Edits to an antibody Fv modelled against a DUF1488 domain-containing protein from Burkholderiaceae

Target sequence: MQIMFPNEAPEYSGPDLTLAFPAMIDGERVECTITAAALEDHFGAASPRAEDMLNAFDHHRDRIEACARRLLSETRAQCLVLRSGYVRFVQAHGNAS

Starting Fv, numbered sequentially along each chain: VH: QVQLQESGAEVMKPGASVKISCKATGYSSTSYQLEWMKQRPGGGLEYIGEINIKSGFAYYNEKFKGKATFTADTSSNTAYMQLSSLTSEDSAVYYCAREYGDDYYWGQGTTLTVSS VL: DIELTQSPATLSVTPGDSVSLSCRASQSVAIPLHWYQQKSHEPPRLLIKYVSQSLSGIPSRFSGSGSGTDFTLSINSVETEDFGMYFCGQDLSLPITFGGGTKLEIK

Every structure and effect described here is a computational prediction, not a measurement.

Round 1. For the light L94N variant, the predicted strength of binding grows greatly. Leu94 in CDR-L3 has no steady contact, whereas Asn94 hydrogen-bonds to Arg83 on a target strand. Heavy Tyr59 also meets target Asp16, while heavy Glu35 and light Asp91 lose their salt bridges to Arg83 and light Ile31 leaves target Arg70. The amide probably suits the arginine better than a hydrocarbon does. This variant replaces the starting design as the reference.

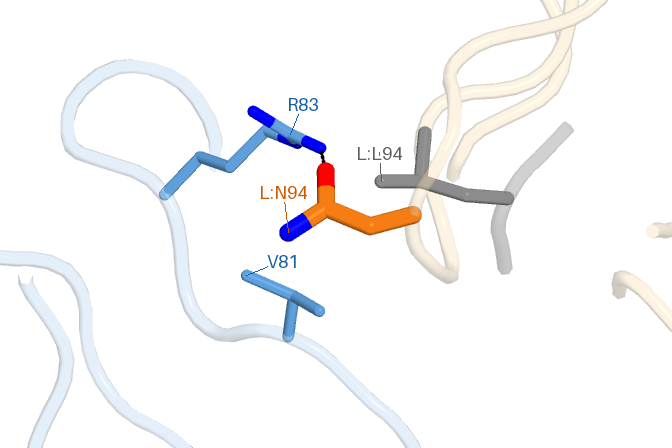
Light L94N beside target Val81 and Arg83, with the old side chain gray, the new one orange and target residues blue. Throughout, dashed lines are the polar contacts of just the one model drawn; the discussion ignores those that don't recur across predictions.

Round 2. Looking at light Y50K, the computed binding verdict is strongly unfavorable. Tyr50 in CDR-L2 rests against a target helix, packing on Tyr86 and Phe89 and hydrogen-bonding to the backbone of Gly85 and Tyr86. The lysine variant cannot be placed reliably. A flexible, charged chain is probably a poor substitute for a ring on this aromatic surface.

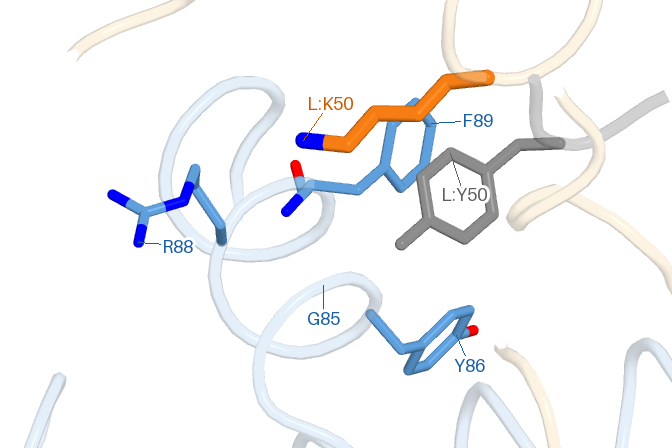
Light Y50K with target Gly85, Tyr86, Arg88 and Phe89.

Round 3. The variant with heavy S31R and N52Y is predicted to show weaker binding than the reference. In CDR-H1, Ser31 only grazes target Asp41, while Arg31 packs on target Glu40 and bonds to its backbone. In CDR-H2, Asn52 hydrogen-bonds to Glu40; Tyr52 instead lies against target Leu17, Ala36, Ala37 and Pro48 and bonds to the Ala37 backbone. Heavy Gln33 loses its contact with Ala37. The new contacts evidently fail to compensate, but neither edit can be blamed individually.

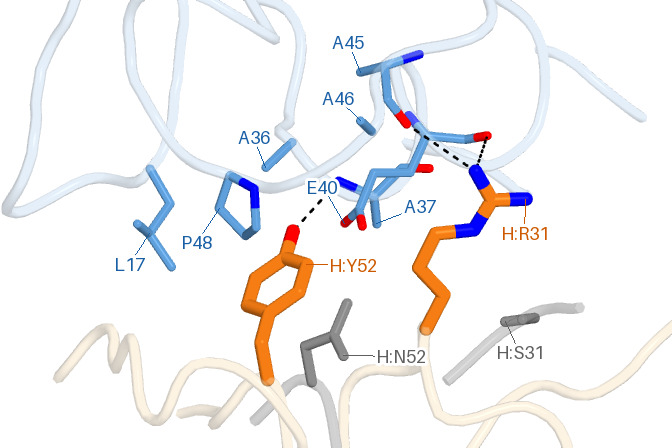
Heavy S31R and N52Y with target Leu17, Ala36, Ala37, Glu40 and Pro48.

Round 4. The binder bearing light Y50W is predicted to engage the target about as tightly as the reference does. Trp50 covers target Gly85, Tyr86 and Phe89 without the backbone hydrogen bonds of Tyr50. This suggests that aromatic packing matters more here than the hydroxyl. The reference keeps Tyr50.

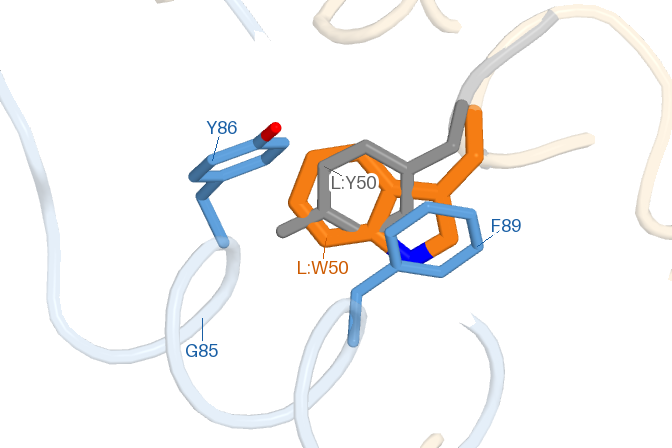
Light Y50W with target Gly85, Tyr86 and Phe89.

Round 5. Modelled engagement of the target by the heavy Y59L variant wanes. Both Tyr59 and Leu59, in CDR-H2, pack on Asp16 in a target loop, and light Ser93 gains a hydrogen bond to the target Cys79 backbone. These contacts do not explain the decline, although a purely nonpolar side chain may be a poorer neighbor for aspartate.

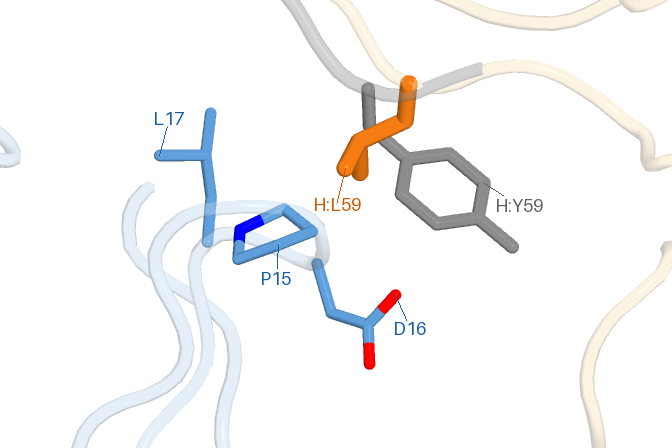
Heavy Y59L with target Pro15, Asp16 and Leu17.

Round 6. For the variant with light I31F and Y50D, the predicted strength of binding shrinks sharply. Ile31 in CDR-L1 sits among target Leu71, Glu74, Tyr86 and Phe89, sharing the last two with Tyr50. The variant yields no dependable binding arrangement. Phe31 may crowd the site, and Asp50 puts a charge where a ring was, but their effects cannot be separated.

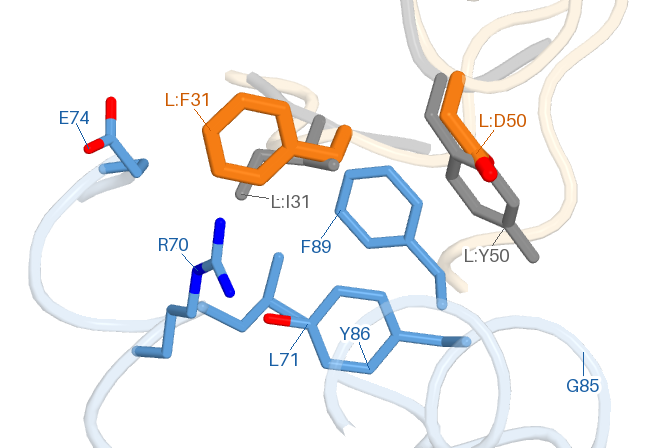
Light I31F and Y50D laid onto the reference pose, with target Leu71, Glu74, Tyr86 and Phe89.

Round 7. Looking at light Y50N, the expected effect on binding is strongly unfavorable. Asn50 still touches target Phe89 but loses the packing on Tyr86 and the backbone hydrogen bonds, while heavy Gly101 gains a backbone bond to target Arg88. Since tryptophan is tolerated without Tyr50's bonds, the loss of a broad aromatic face is the likelier cause.

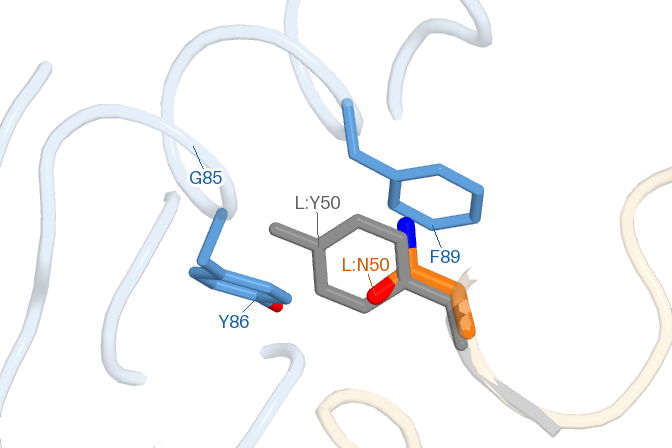
Light Y50N with target Gly85, Tyr86 and Phe89.

Round 8. The light I96D variant is expected to show much weaker binding than the reference. Ile96 in CDR-L3 packs on target Arg83, and Asp96 replaces that contact with a salt bridge; light Gln53 also bonds to target His93. Arg83 already pairs with heavy Glu50, so another carboxylate may not repay the cost of shedding its water and giving up nonpolar packing.

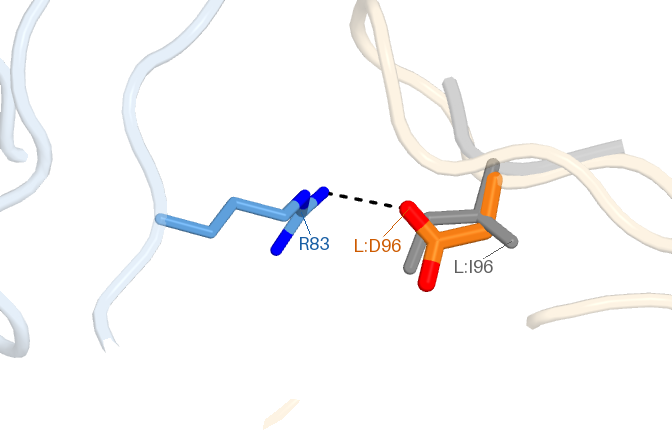
Light I96D with target Arg83.

Round 9. The binder bearing light L92Y is predicted to engage the target far less tightly than the reference does. Leu92 in CDR-L3 nestles against target Leu71 and Leu80, and its backbone hydrogen-bonds to that of target Val81. With tyrosine, the position of the Fv becomes uncertain. The larger ring probably overfills this hydrophobic site and may disrupt the backbone pairing.

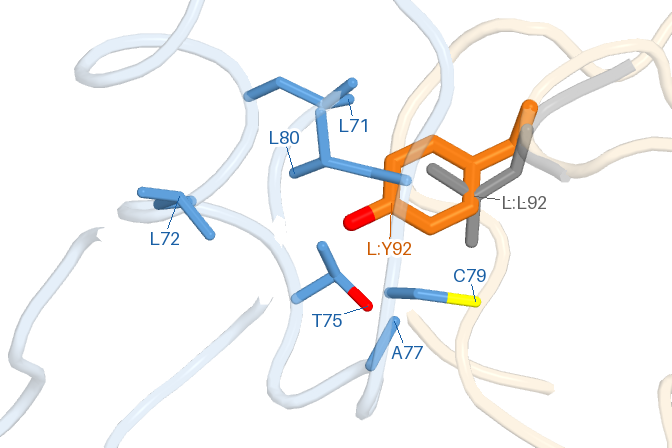
Light L92Y laid onto the reference pose, with target Leu71, Leu72, Thr75, Cys79 and Leu80.

Round 10. With heavy F57E and light D91E together, modelled engagement of the target wanes. Glu57 in CDR-H2 keeps the contacts of Phe57 with target Leu17 and Pro48, but brings a charge to nonpolar partners. Glu91 in CDR-L3 still packs on target Arg83, yet lacks the backbone hydrogen bond of Asp91. Heavy Glu35 regains its salt bridge to Arg83. Either edit, or both, could account for the decline.

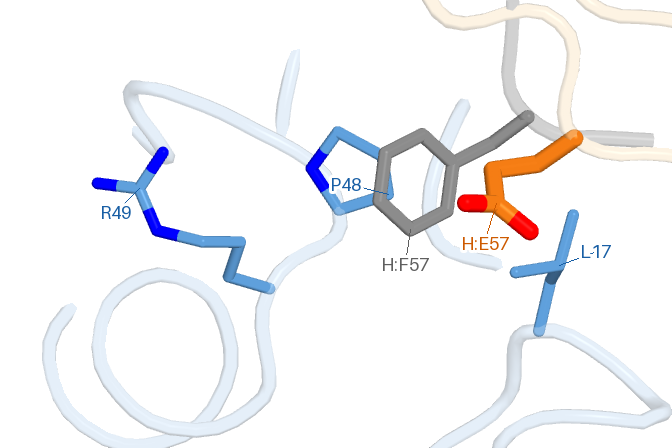
Heavy F57E with target Leu17, Pro48 and Arg49.

Round 11. For the light S28D variant, the predicted strength of binding grows. Position 28 in CDR-L1 retains its packing and backbone hydrogen bond with Thr75 in a target loop, while trading the serine's side-chain bond to Thr75 for one to the target Arg76 backbone. Light Ile31 also regains target Arg70. The carboxylate may be a good acceptor for this loop's backbone, although no salt bridge appears. This variant becomes the reference.

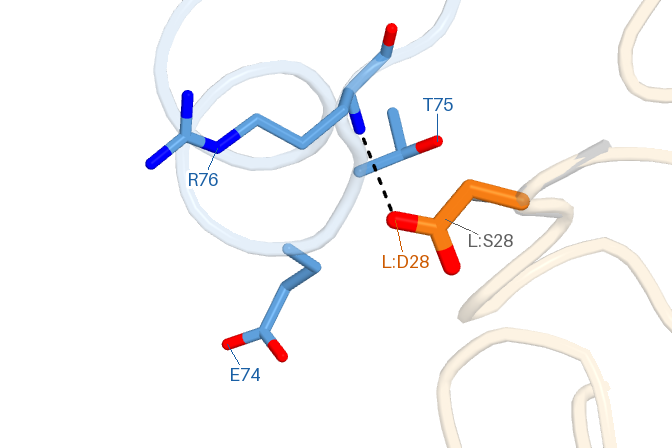
Light S28D with target Glu74, Thr75 and Arg76.

Round 12. Looking at light P32F, the computed binding verdict is strongly unfavorable. Pro32 in CDR-L1 lies against Leu71 on a target helix, and the phenylalanine variant finds no well-defined placement. The bulky ring may not fit, or the binder's loop may depend on proline's rigidity.

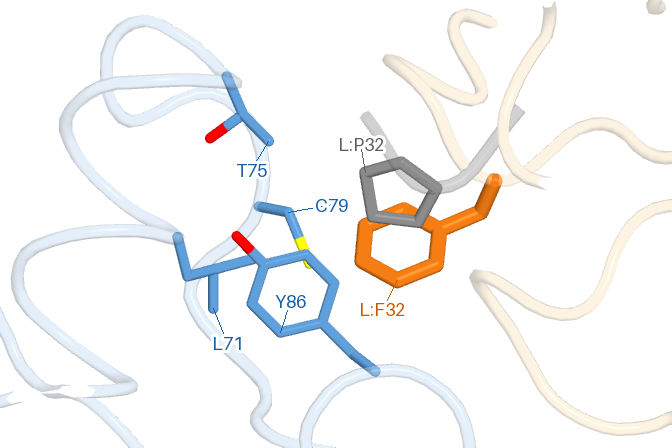
Light P32F with target Leu71, Thr75, Cys79 and Tyr86.

Round 13. The heavy F57D variant is predicted to show much weaker binding than the reference. Phe57 spans target Leu17 and Pro48, whereas Asp57 reaches only Leu17. Light Asp28 also loses its bond to target Arg76, and new hydrogen bonds to target Gly85, Arg88 and His93 do not make up the difference. In keeping with round 10, this patch appears to prefer a large nonpolar side chain to an acid.

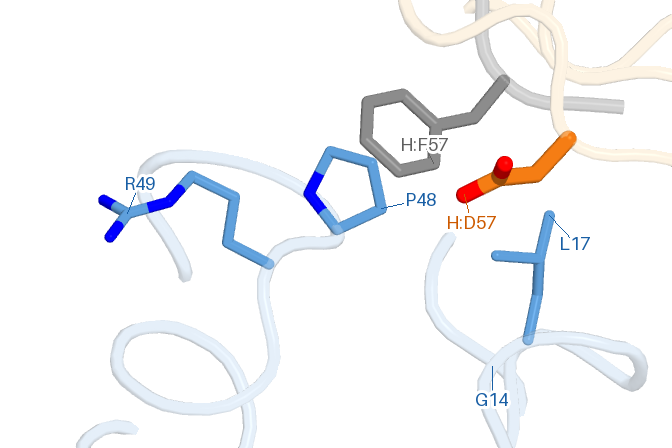
Heavy F57D with target Gly14, Leu17, Pro48 and Arg49.

Round 14. The binder bearing light Q53T and S93Q is predicted to engage the target more tightly than the reference does. In CDR-L2, Gln53 packs on target Phe89, while Thr53 only brushes Phe89 and His93. In CDR-L3, Ser93 hardly reaches target Cys79 and Val81, while the longer Gln93 packs on Cys79 and hydrogen-bonds to its backbone. That strand contact is a plausible source of the gain, but neither edit is tested alone. Both enter the reference.

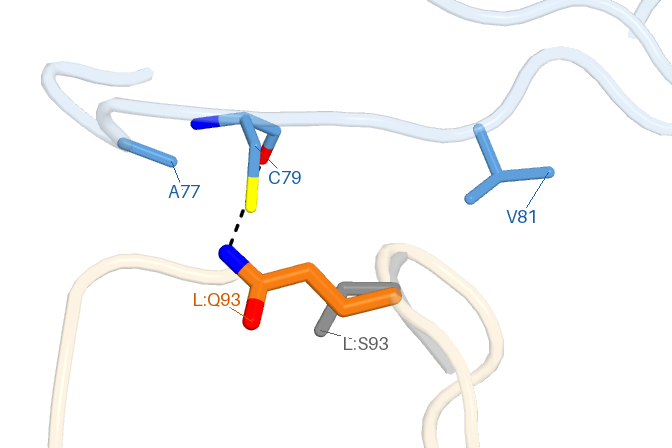
Light S93Q with target Ala77, Cys79 and Val81.

Round 15. Modelled engagement of the target by the light I31V variant persists essentially unchanged. The shorter Val31 keeps target Glu74 and Tyr86 but gives up Leu71 and Phe89. Light Pro32, Leu92 and Tyr50 cover those residues in the reference, which may explain the tolerance. Ile31 is retained.

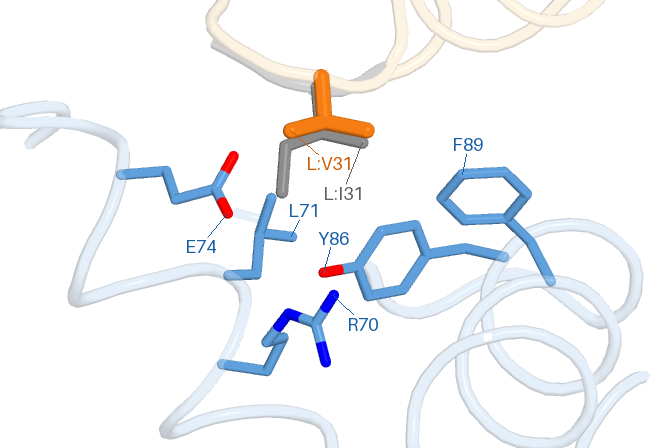
Light I31V with target Leu71, Glu74, Tyr86 and Phe89.

Round 16. For the light T53L variant, the predicted strength of binding stays about level. Leu53 packs on target Phe89 and His93, which Thr53 merely skims. The added contact brings no evident benefit, suggesting that this position is peripheral, and Thr53 stays.

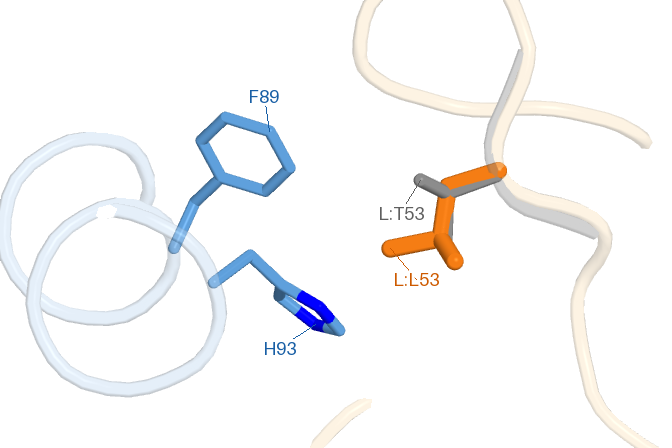
Light T53L with target Phe89 and His93.

Round 17. Looking at light Y50F, the computed binding verdict is neutral. Phe50 preserves the packing on target Gly85, Tyr86 and Phe89 but has no hydroxyl to bond with the backbone. As with tryptophan, the ring seems sufficient. The reference is unchanged.

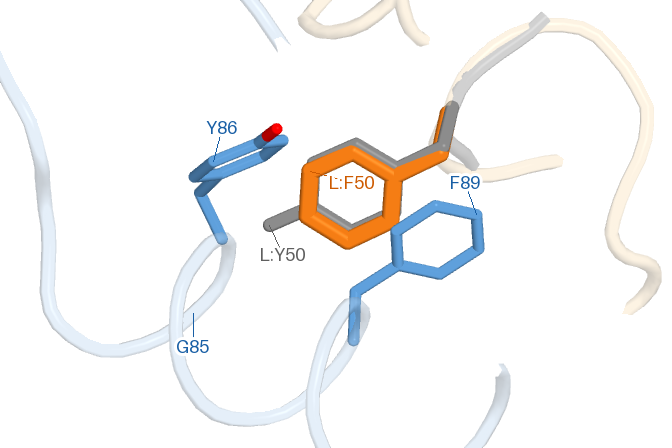
Light Y50F with target Gly85, Tyr86 and Phe89.

The best design is the reference from round 14, which carries light S28D, Q53T, S93Q and L94N with an unaltered heavy chain. Its interface is modelled with confidence, and its predicted binding is much stronger than that of the starting design.

Final sequence: VH: QVQLQESGAEVMKPGASVKISCKATGYSSTSYQLEWMKQRPGGGLEYIGEINIKSGFAYYNEKFKGKATFTADTSSNTAYMQLSSLTSEDSAVYYCAREYGDDYYWGQGTTLTVSS VL: DIELTQSPATLSVTPGDSVSLSCRASQDVAIPLHWYQQKSHEPPRLLIKYVSTSLSGIPSRFSGSGSGTDFTLSINSVETEDFGMYFCGQDLQNPITFGGGTKLEIK

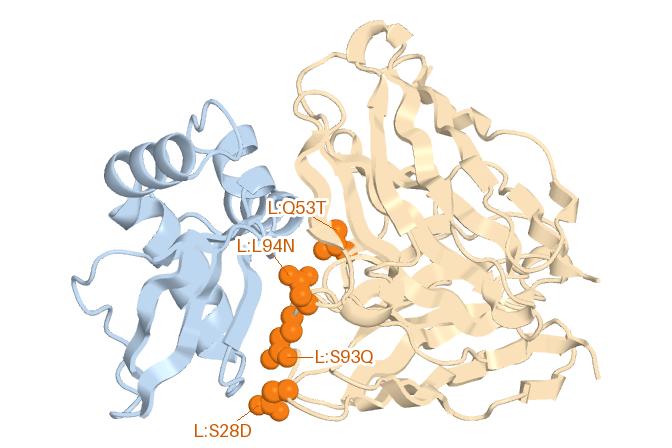
The final complex, with the target pale blue, the binder pale orange and side chains that differ from the start as orange spheres.

Against this target, the predictions favor closely fitted nonpolar side chains combined with well-placed hydrogen bonds. The target helix bearing Gly85, Tyr86 and Phe89 calls for an aromatic ring at light 50, where tyrosine, phenylalanine and tryptophan all serve. Around target Leu71, the preferred residues are light Pro32 and Leu92, with isoleucine or valine at light 31. On the heavy chain, Phe57 suits target Leu17 and Pro48, and tyrosine is preferred to leucine at position 59 beside target Asp16.

Target Arg83 is best served by light Asn94 as a hydrogen-bond partner and light Ile96 for packing, alongside the existing heavy Glu50 and light Asp91. Light Asp28 suits the target backbone at Arg76, and light Gln93, introduced together with Thr53, appears to suit it at Cys79. Light 53 accepts threonine or leucine equally.

The predictions argue against lysine or small polar residues at light 50, bulky rings at light 32 and 92, and acids at heavy 57 or light 96, even where the acid forms a new salt bridge.